Side-chain substitutions in a nanobody against a Phenylobacterium DUF2188 protein

The site considered here, on a DUF2188 domain-containing protein from Phenylobacterium, mixes apolar side chains with charged groups and exposed backbone. A binder must displace water from this uneven surface while compensating for any polar groups it buries. The structures and binding effects described below come from a structure prediction model and are plausible estimates rather than measurements.

Target sequence: MAQPVQLEIRVRNGAWILQRDGDDVRPYGHADEAVHDAVRLAHDLIHTGQPAEVRLEAAAGKLIEVDLAEPGRVAGADGGEERSAVVPDRSPSA

Starting nanobody sequence: QVQLQESGGGLVQAGGSLRLSCAASGFTFSDFDNGWYRQAPGKEREFVAAILRGGLTIYADSVKGRFTISRDNAKNTVYLQMNSLKPEDTAVYYCAAKSVTDGTLIEYWGQGTQVTVSS

The two are predicted to dock like this:
Amino acid sequence: MAQPVQLEIRVRNGAWILQRDGDDVRPYGHADEAVHDAVRLAHDLIHTGQPAEVRLEAAAGKLIEVDLAEPGRVAGADGGEERSAVVPDRSPSA
Amino acid sequence: QVQLQESGGGLVQAGGSLRLSCAASGFTFSDFDNGWYRQAPGKEREFVAAILRGGLTIYADSVKGRFTISRDNAKNTVYLQMNSLKPEDTAVYYCAAKSVTDGTLIEYWGQGTQVTVSS
Repeated sequence: MAQPVQLEIRVRNGAWILQRDGDDVRPYGHADEAVHDAVRLAHDLIHTGQPAEVRLEAAAGKLIEVDLAEPGRVAGADGGEERSAVVPDRSPSA
Repeated sequence: QVQLQESGGGLVQAGGSLRLSCAASGFTFSDFDNGWYRQAPGKEREFVAAILRGGLTIYADSVKGRFTISRDNAKNTVYLQMNSLKPEDTAVYYCAAKSVTDGTLIEYWGQGTQVTVSS
């Protein structure tokens, strides 16, 4: 079983840095841009049979897991659900 | 003048609910990541929830399923709906707005609002 690719988004030198298994991939000006790309990368990896996880630095040195369930996503690494459970966040209505 | 102002704290029984609000003036929330943090006496401030510039929400494990963060950009206000409150949720809750660009971290913090959950 392949170990999951770790996609981590950290604040470094005034930018959000996407790291893949500890190696810097690219900087972003905003966290949401980095998260968007990391999630797409994770979905692509999972589609090819490579498990992947996305984490975001929410406080100094503290990573929080990002839920990969988004509109248009493919299912989890081991051929989990396809297109069945885009369960959006439970935001209250305005 | 930049200001974040929390409201909605108070005393509530365990199992109860509260809704915190954080209103911003002097800047526009839509360009920032917004979050709630909390600090109990004698403890370090800890992350509770965030809503990113693009609307993605993130929660600490201890509050998932019980708390919901949301943002109303027209009112320049972020909210934290807290359900199924527990005594361990007792803390001062702080609103934060954070942006990182061009080598500069911009952080704005509110003054905090007390939440007390009685058993």

Residues are numbered sequentially along each chain, without an antibody numbering scheme. Each mutant is made from the running best, initially the starting nanobody, and compared with it.

G to S at position 55, in CDR2, is predicted to be neutral. The pose shifts, but neither residue keeps a steady contact with the target, so the added hydroxyl has no evident partner. G is retained.

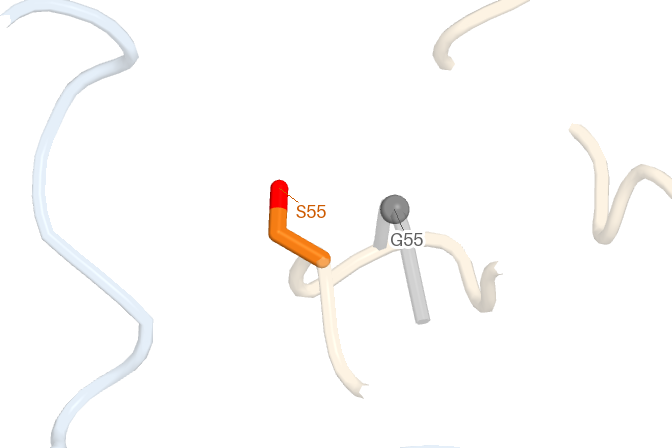
G to S at binder position 55, with the old residue in gray and the new in orange; target residues, otherwise blue, are too distant to be drawn. Only one of the repeated predictions is pictured each time, with dashes for its possible hydrogen bonds; a bond that most other predictions lack is treated as absent in the text.

V to Y at position 100, in CDR3, leaves predicted binding essentially unchanged. In a shifted pose, Y lies against target V11, G14 and W16, just as V does. The ring seems to fit without offering any advantage, and V stays.

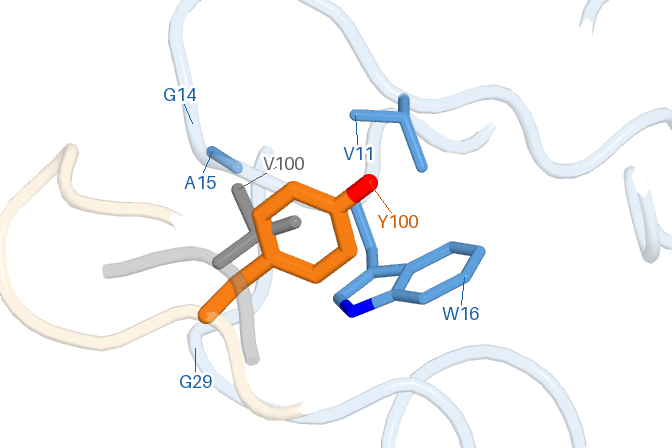
V to Y at binder position 100, with target V11, G14, A15, W16 and G29.

With D to N at position 33, in CDR1, predicted affinity decreases. D only grazes target W16 and A31, and the mutant cannot be placed reliably on the target. The substitution removes a charge while preserving shape, but such marginal contacts do not explain the loss. D is kept.

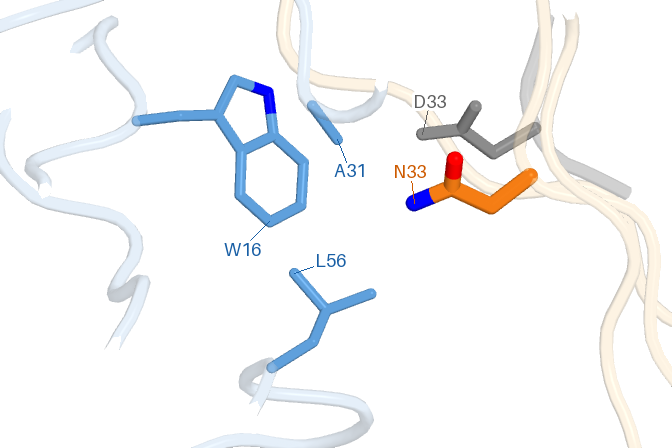
D to N at binder position 33, with target W16, A31 and L56.

R to L at position 53, in CDR2, is predicted to be deleterious. R rests against target H30 and forms salt bridges with target D32 and E33, whereas the mutant has no well-defined binding mode. L can neither pair with a carboxylate nor hydrogen bond through its side chain, which probably makes it a poor match for this polar patch. R remains.

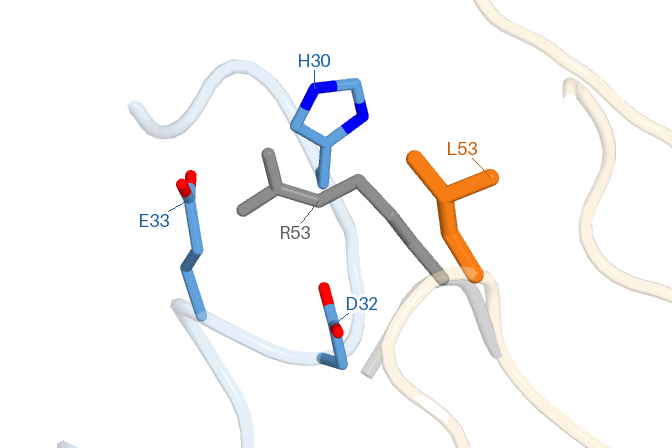
R to L at binder position 53, with target H30, D32 and E33.

V to I at position 100 is predicted to be beneficial. The pose adjusts, and the side chain exchanges its contact with target V11 for one with A15 while staying against G14 and W16. I keeps the branched shape of V and adds one carbon. Since the larger Y brings no gain, fit probably matters more here than bulk. This mutant becomes the running best.

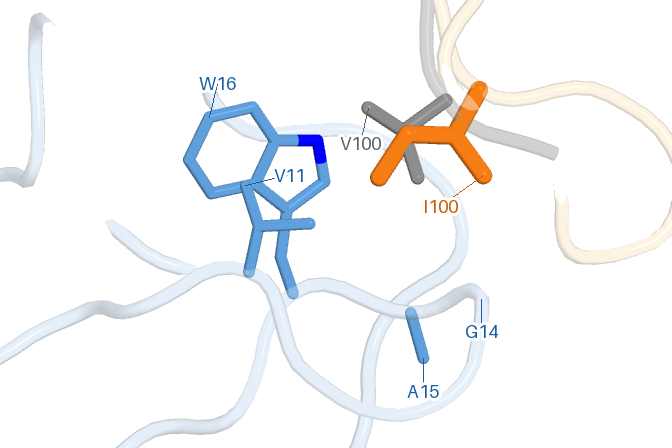
V to I at binder position 100, with the previous binder laid onto the new pose beside target V11, G14, A15 and W16.

R to L at position 53, now in the I100 background, greatly reduces predicted binding. Here R hydrogen bonds to target H30, lies against H30 and D32, and pairs with the charges of target D32 and E33. The mutant again lacks a reliable pose, consistent with the loss of these polar interactions, and is set aside.

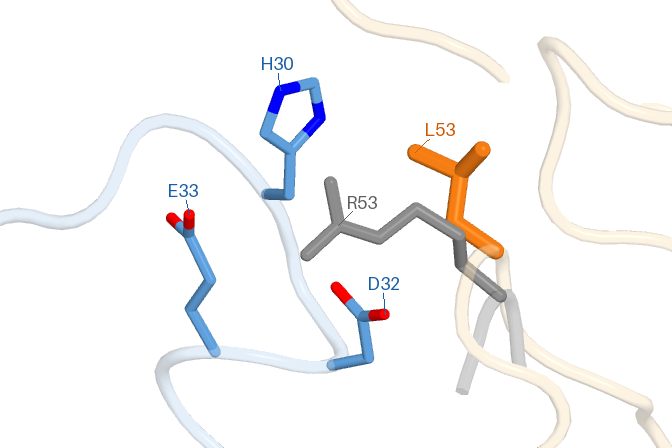
R to L at position 53 of the I100 binder, with target H30, D32 and E33.

D to F at position 33 is predicted to be tolerated, with no net gain. Where D scarcely reaches the target, F settles against target W16, L56 and A58, but binder L52 loses its contact with target L56. These changes may offset each other. A negative charge thus appears dispensable at position 33, leaving the result with N unexplained. The running best keeps D.

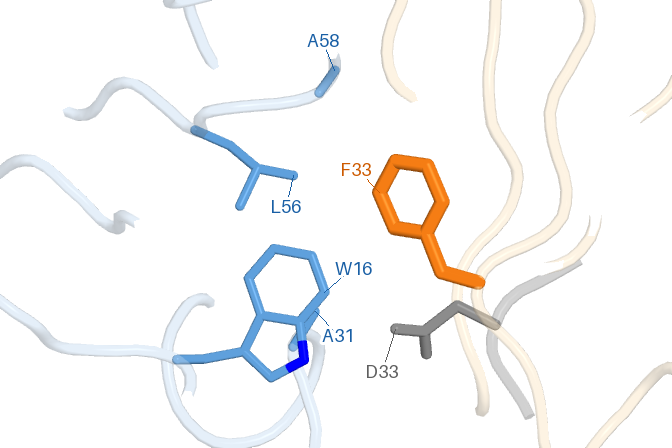
D to F at binder position 33, with target W16, A31, L56 and A58.

With S to A at position 99, in CDR3, predicted affinity increases. Neither residue touches the target consistently, so direct contacts do not account for the gain. The pose shifts, and removing the hydroxyl may alter how the loop presents its neighboring residues. A99 is carried forward with I100.

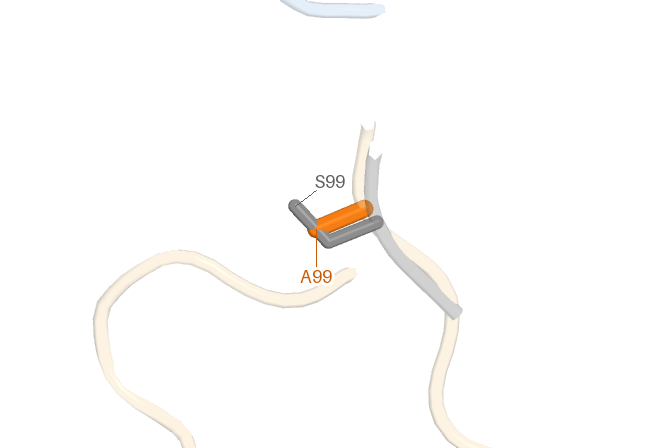
S to A at binder position 99, with no target residue near enough to be drawn.

I to E at position 58, in CDR2, is predicted to be severely damaging. I sits against target L56 and I64, both apolar strand residues, and no dependable complex emerges for the mutant. A carboxylate in the same place would presumably shed water without finding a compensating partner. I is retained.

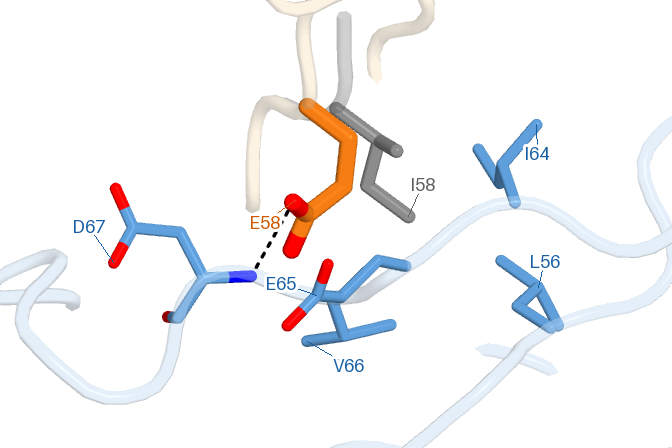
I to E at binder position 58, with target L56, I64, E65, V66 and D67.

K to M at position 98, in CDR3, greatly improves predicted binding. K donates a hydrogen bond to the backbone of target A58, whereas M lies against target W16, A58 and A59. A flexible, uncharged side chain probably suits this apolar surface better than an ammonium group, which is costly to bury.

The pose also moves. Binder Y37 transfers its hydrogen bond from the backbone of target A58 to that of A59 and now rests against A59, while binder F47 loses contact with target A58. Binder D33 approaches the like charge of target D32, a possible cost. M98 joins the running best.

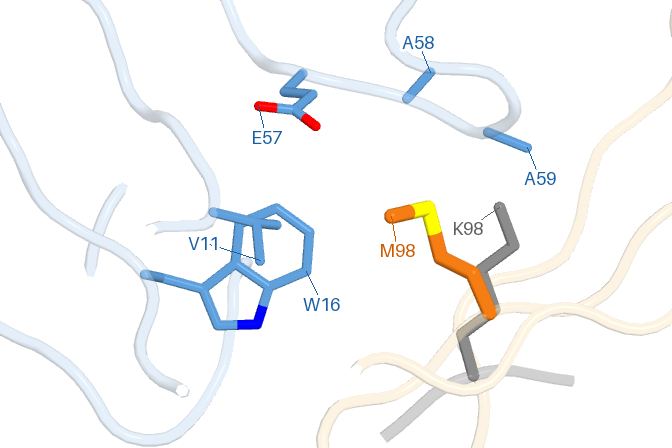
K to M at binder position 98, with target V11, W16, E57, A58 and A59.

N to M at position 34, in CDR1, is expected to give a stronger binder. Neither side chain has a lasting target contact, although framework K64 of the binder gains one with target D67. The effect is presumably indirect, perhaps through packing within the nanobody that supports its loops. M34 is carried forward.

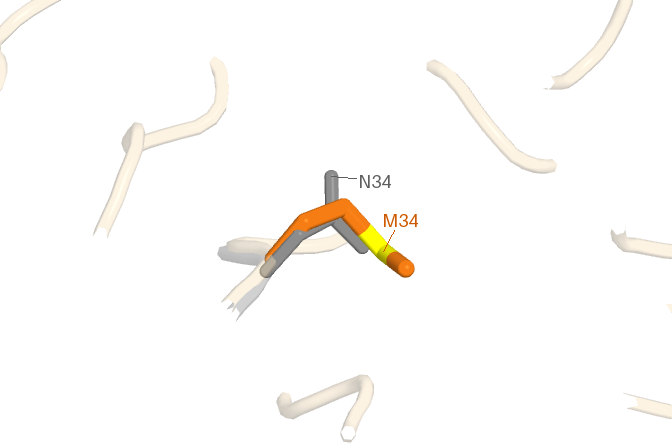
N to M at binder position 34, with no target residue within drawing range.

L to I at binder position 56, in CDR2, is predicted to be neutral. L touches target V35 and G72, while I, in a shifted pose, touches target D32 and V35. The backbone of binder G55 also gains a hydrogen bond to target D32. Either isomer seems able to cover V35 on the target helix, and L stays.

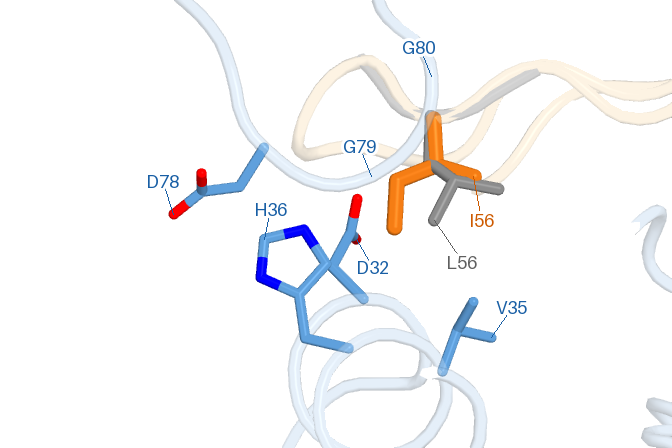
L to I at binder position 56, with the previous binder laid onto the new pose and target residues including D32, V35 and H36.

G to V at position 54, in CDR2, leaves predicted affinity about the same. A backbone hydrogen bond to target D32 gives way to packing against that residue. Binder R53 regains contact with target D32 and its salt bridges to D32 and E33, but binder L52 parts from target L56. The gains and losses appear to balance, and G is kept.

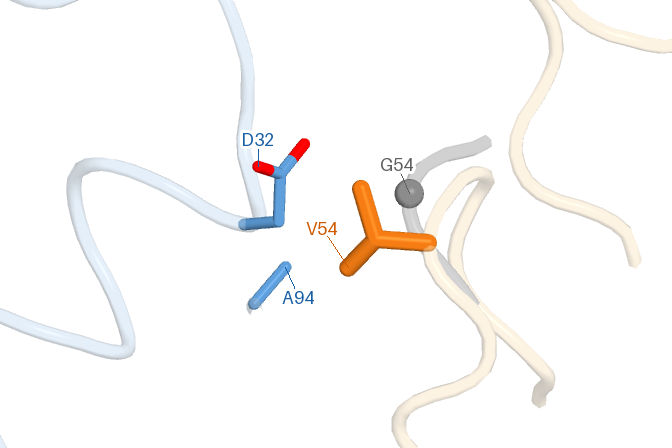
G to V at binder position 54, with target D32 and A94.

L to D at position 52, in CDR2, is expected to give a much weaker binder. L nestles against target A31, D32 and L56, where helix meets strand, and the mutant has no trustworthy placement. D would remove apolar contact and bring a negative charge beside target D32, and either could contribute. L is retained.

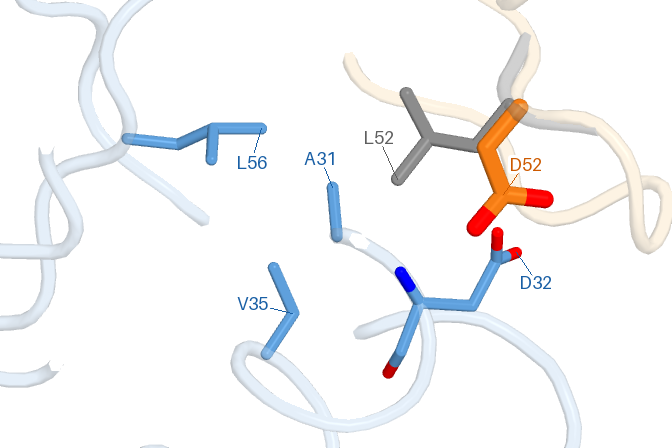
L to D at binder position 52, with the mutant laid onto the earlier pose beside target A31, D32, V35 and L56.

G to H at position 103, in CDR3, is predicted to be neutral. Both residues merely brush target G14, suggesting that the imidazole finds room at the edge of the interface but little to engage. The running best is unchanged.

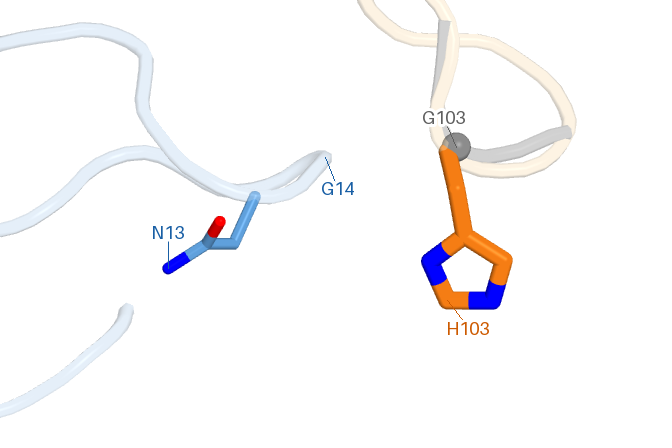
G to H at binder position 103, with target N13 and G14.

R to Y at position 53 is predicted to be tolerated, without improvement. In this background R touches and hydrogen bonds to target H30 but lacks its earlier salt bridges. Y also lies against H30, and the backbones of binder Y53, G55 and L56 gain hydrogen bonds to target D32, while binder I58 loses contact with target V66. Positive charge therefore seems unnecessary here. R and Y both offer a flat group with polar character, which L lacks, although the different backgrounds limit that comparison. R stays.

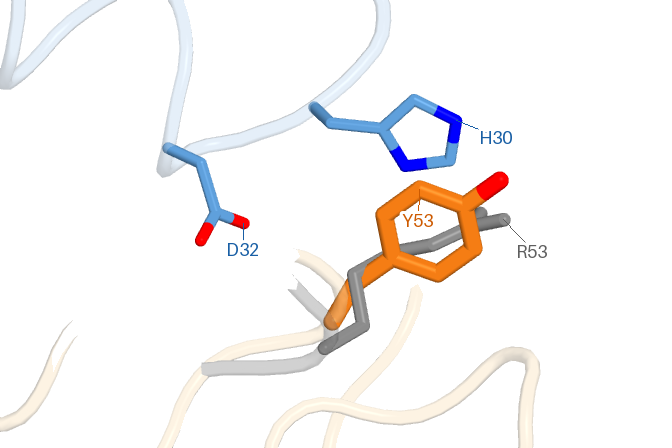
R to Y at binder position 53, with target H30 and D32.

The best design overall combines N to M at position 34, K to M at position 98, S to A at position 99 and V to I at position 100. Its predicted binding is greatly improved over the start, and its interface is modelled with confidence.

Final nanobody sequence: QVQLQESGGGLVQAGGSLRLSCAASGFTFSDFDMGWYRQAPGKEREFVAAILRGGLTIYADSVKGRFTISRDNAKNTVYLQMNSLKPEDTAVYYCAAMAITDGTLIEYWGQGTQVTVSS

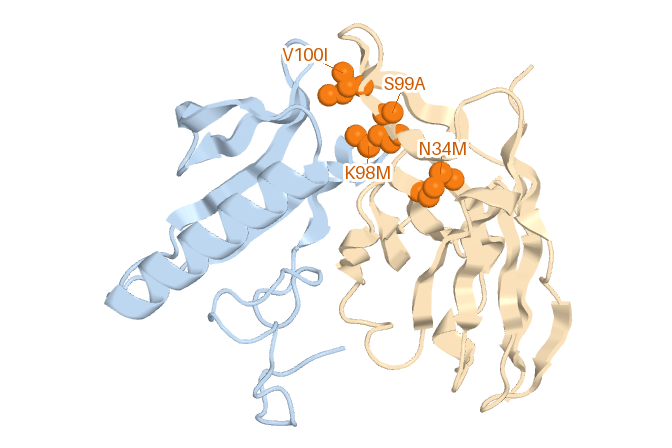
The final complex, with the target in pale blue, the binder in pale orange and the side chains that differ from the start as orange spheres.

The predictions favor a binder that covers the target's apolar surfaces with uncharged side chains. In CDR3, this means flexible M at position 98 against target W16 and A58, and branched I at position 100 against target V11, G14, A15 and W16. In CDR2, it means L at position 52 against target A31 and L56, and I at position 58 against target I64 and V66, with either L or I at position 56 over target V35. Position 53, facing target H30, favors R and accepts Y in the final background. Away from direct contact, A at position 99 and M at position 34 are preferred.

The predictions argue against acidic residues at binder positions 52 and 58, K at 98, L at 53 and N at 33. Added bulk alone, as with F at 33, Y at 100 or H at 103, brings no expected gain in affinity.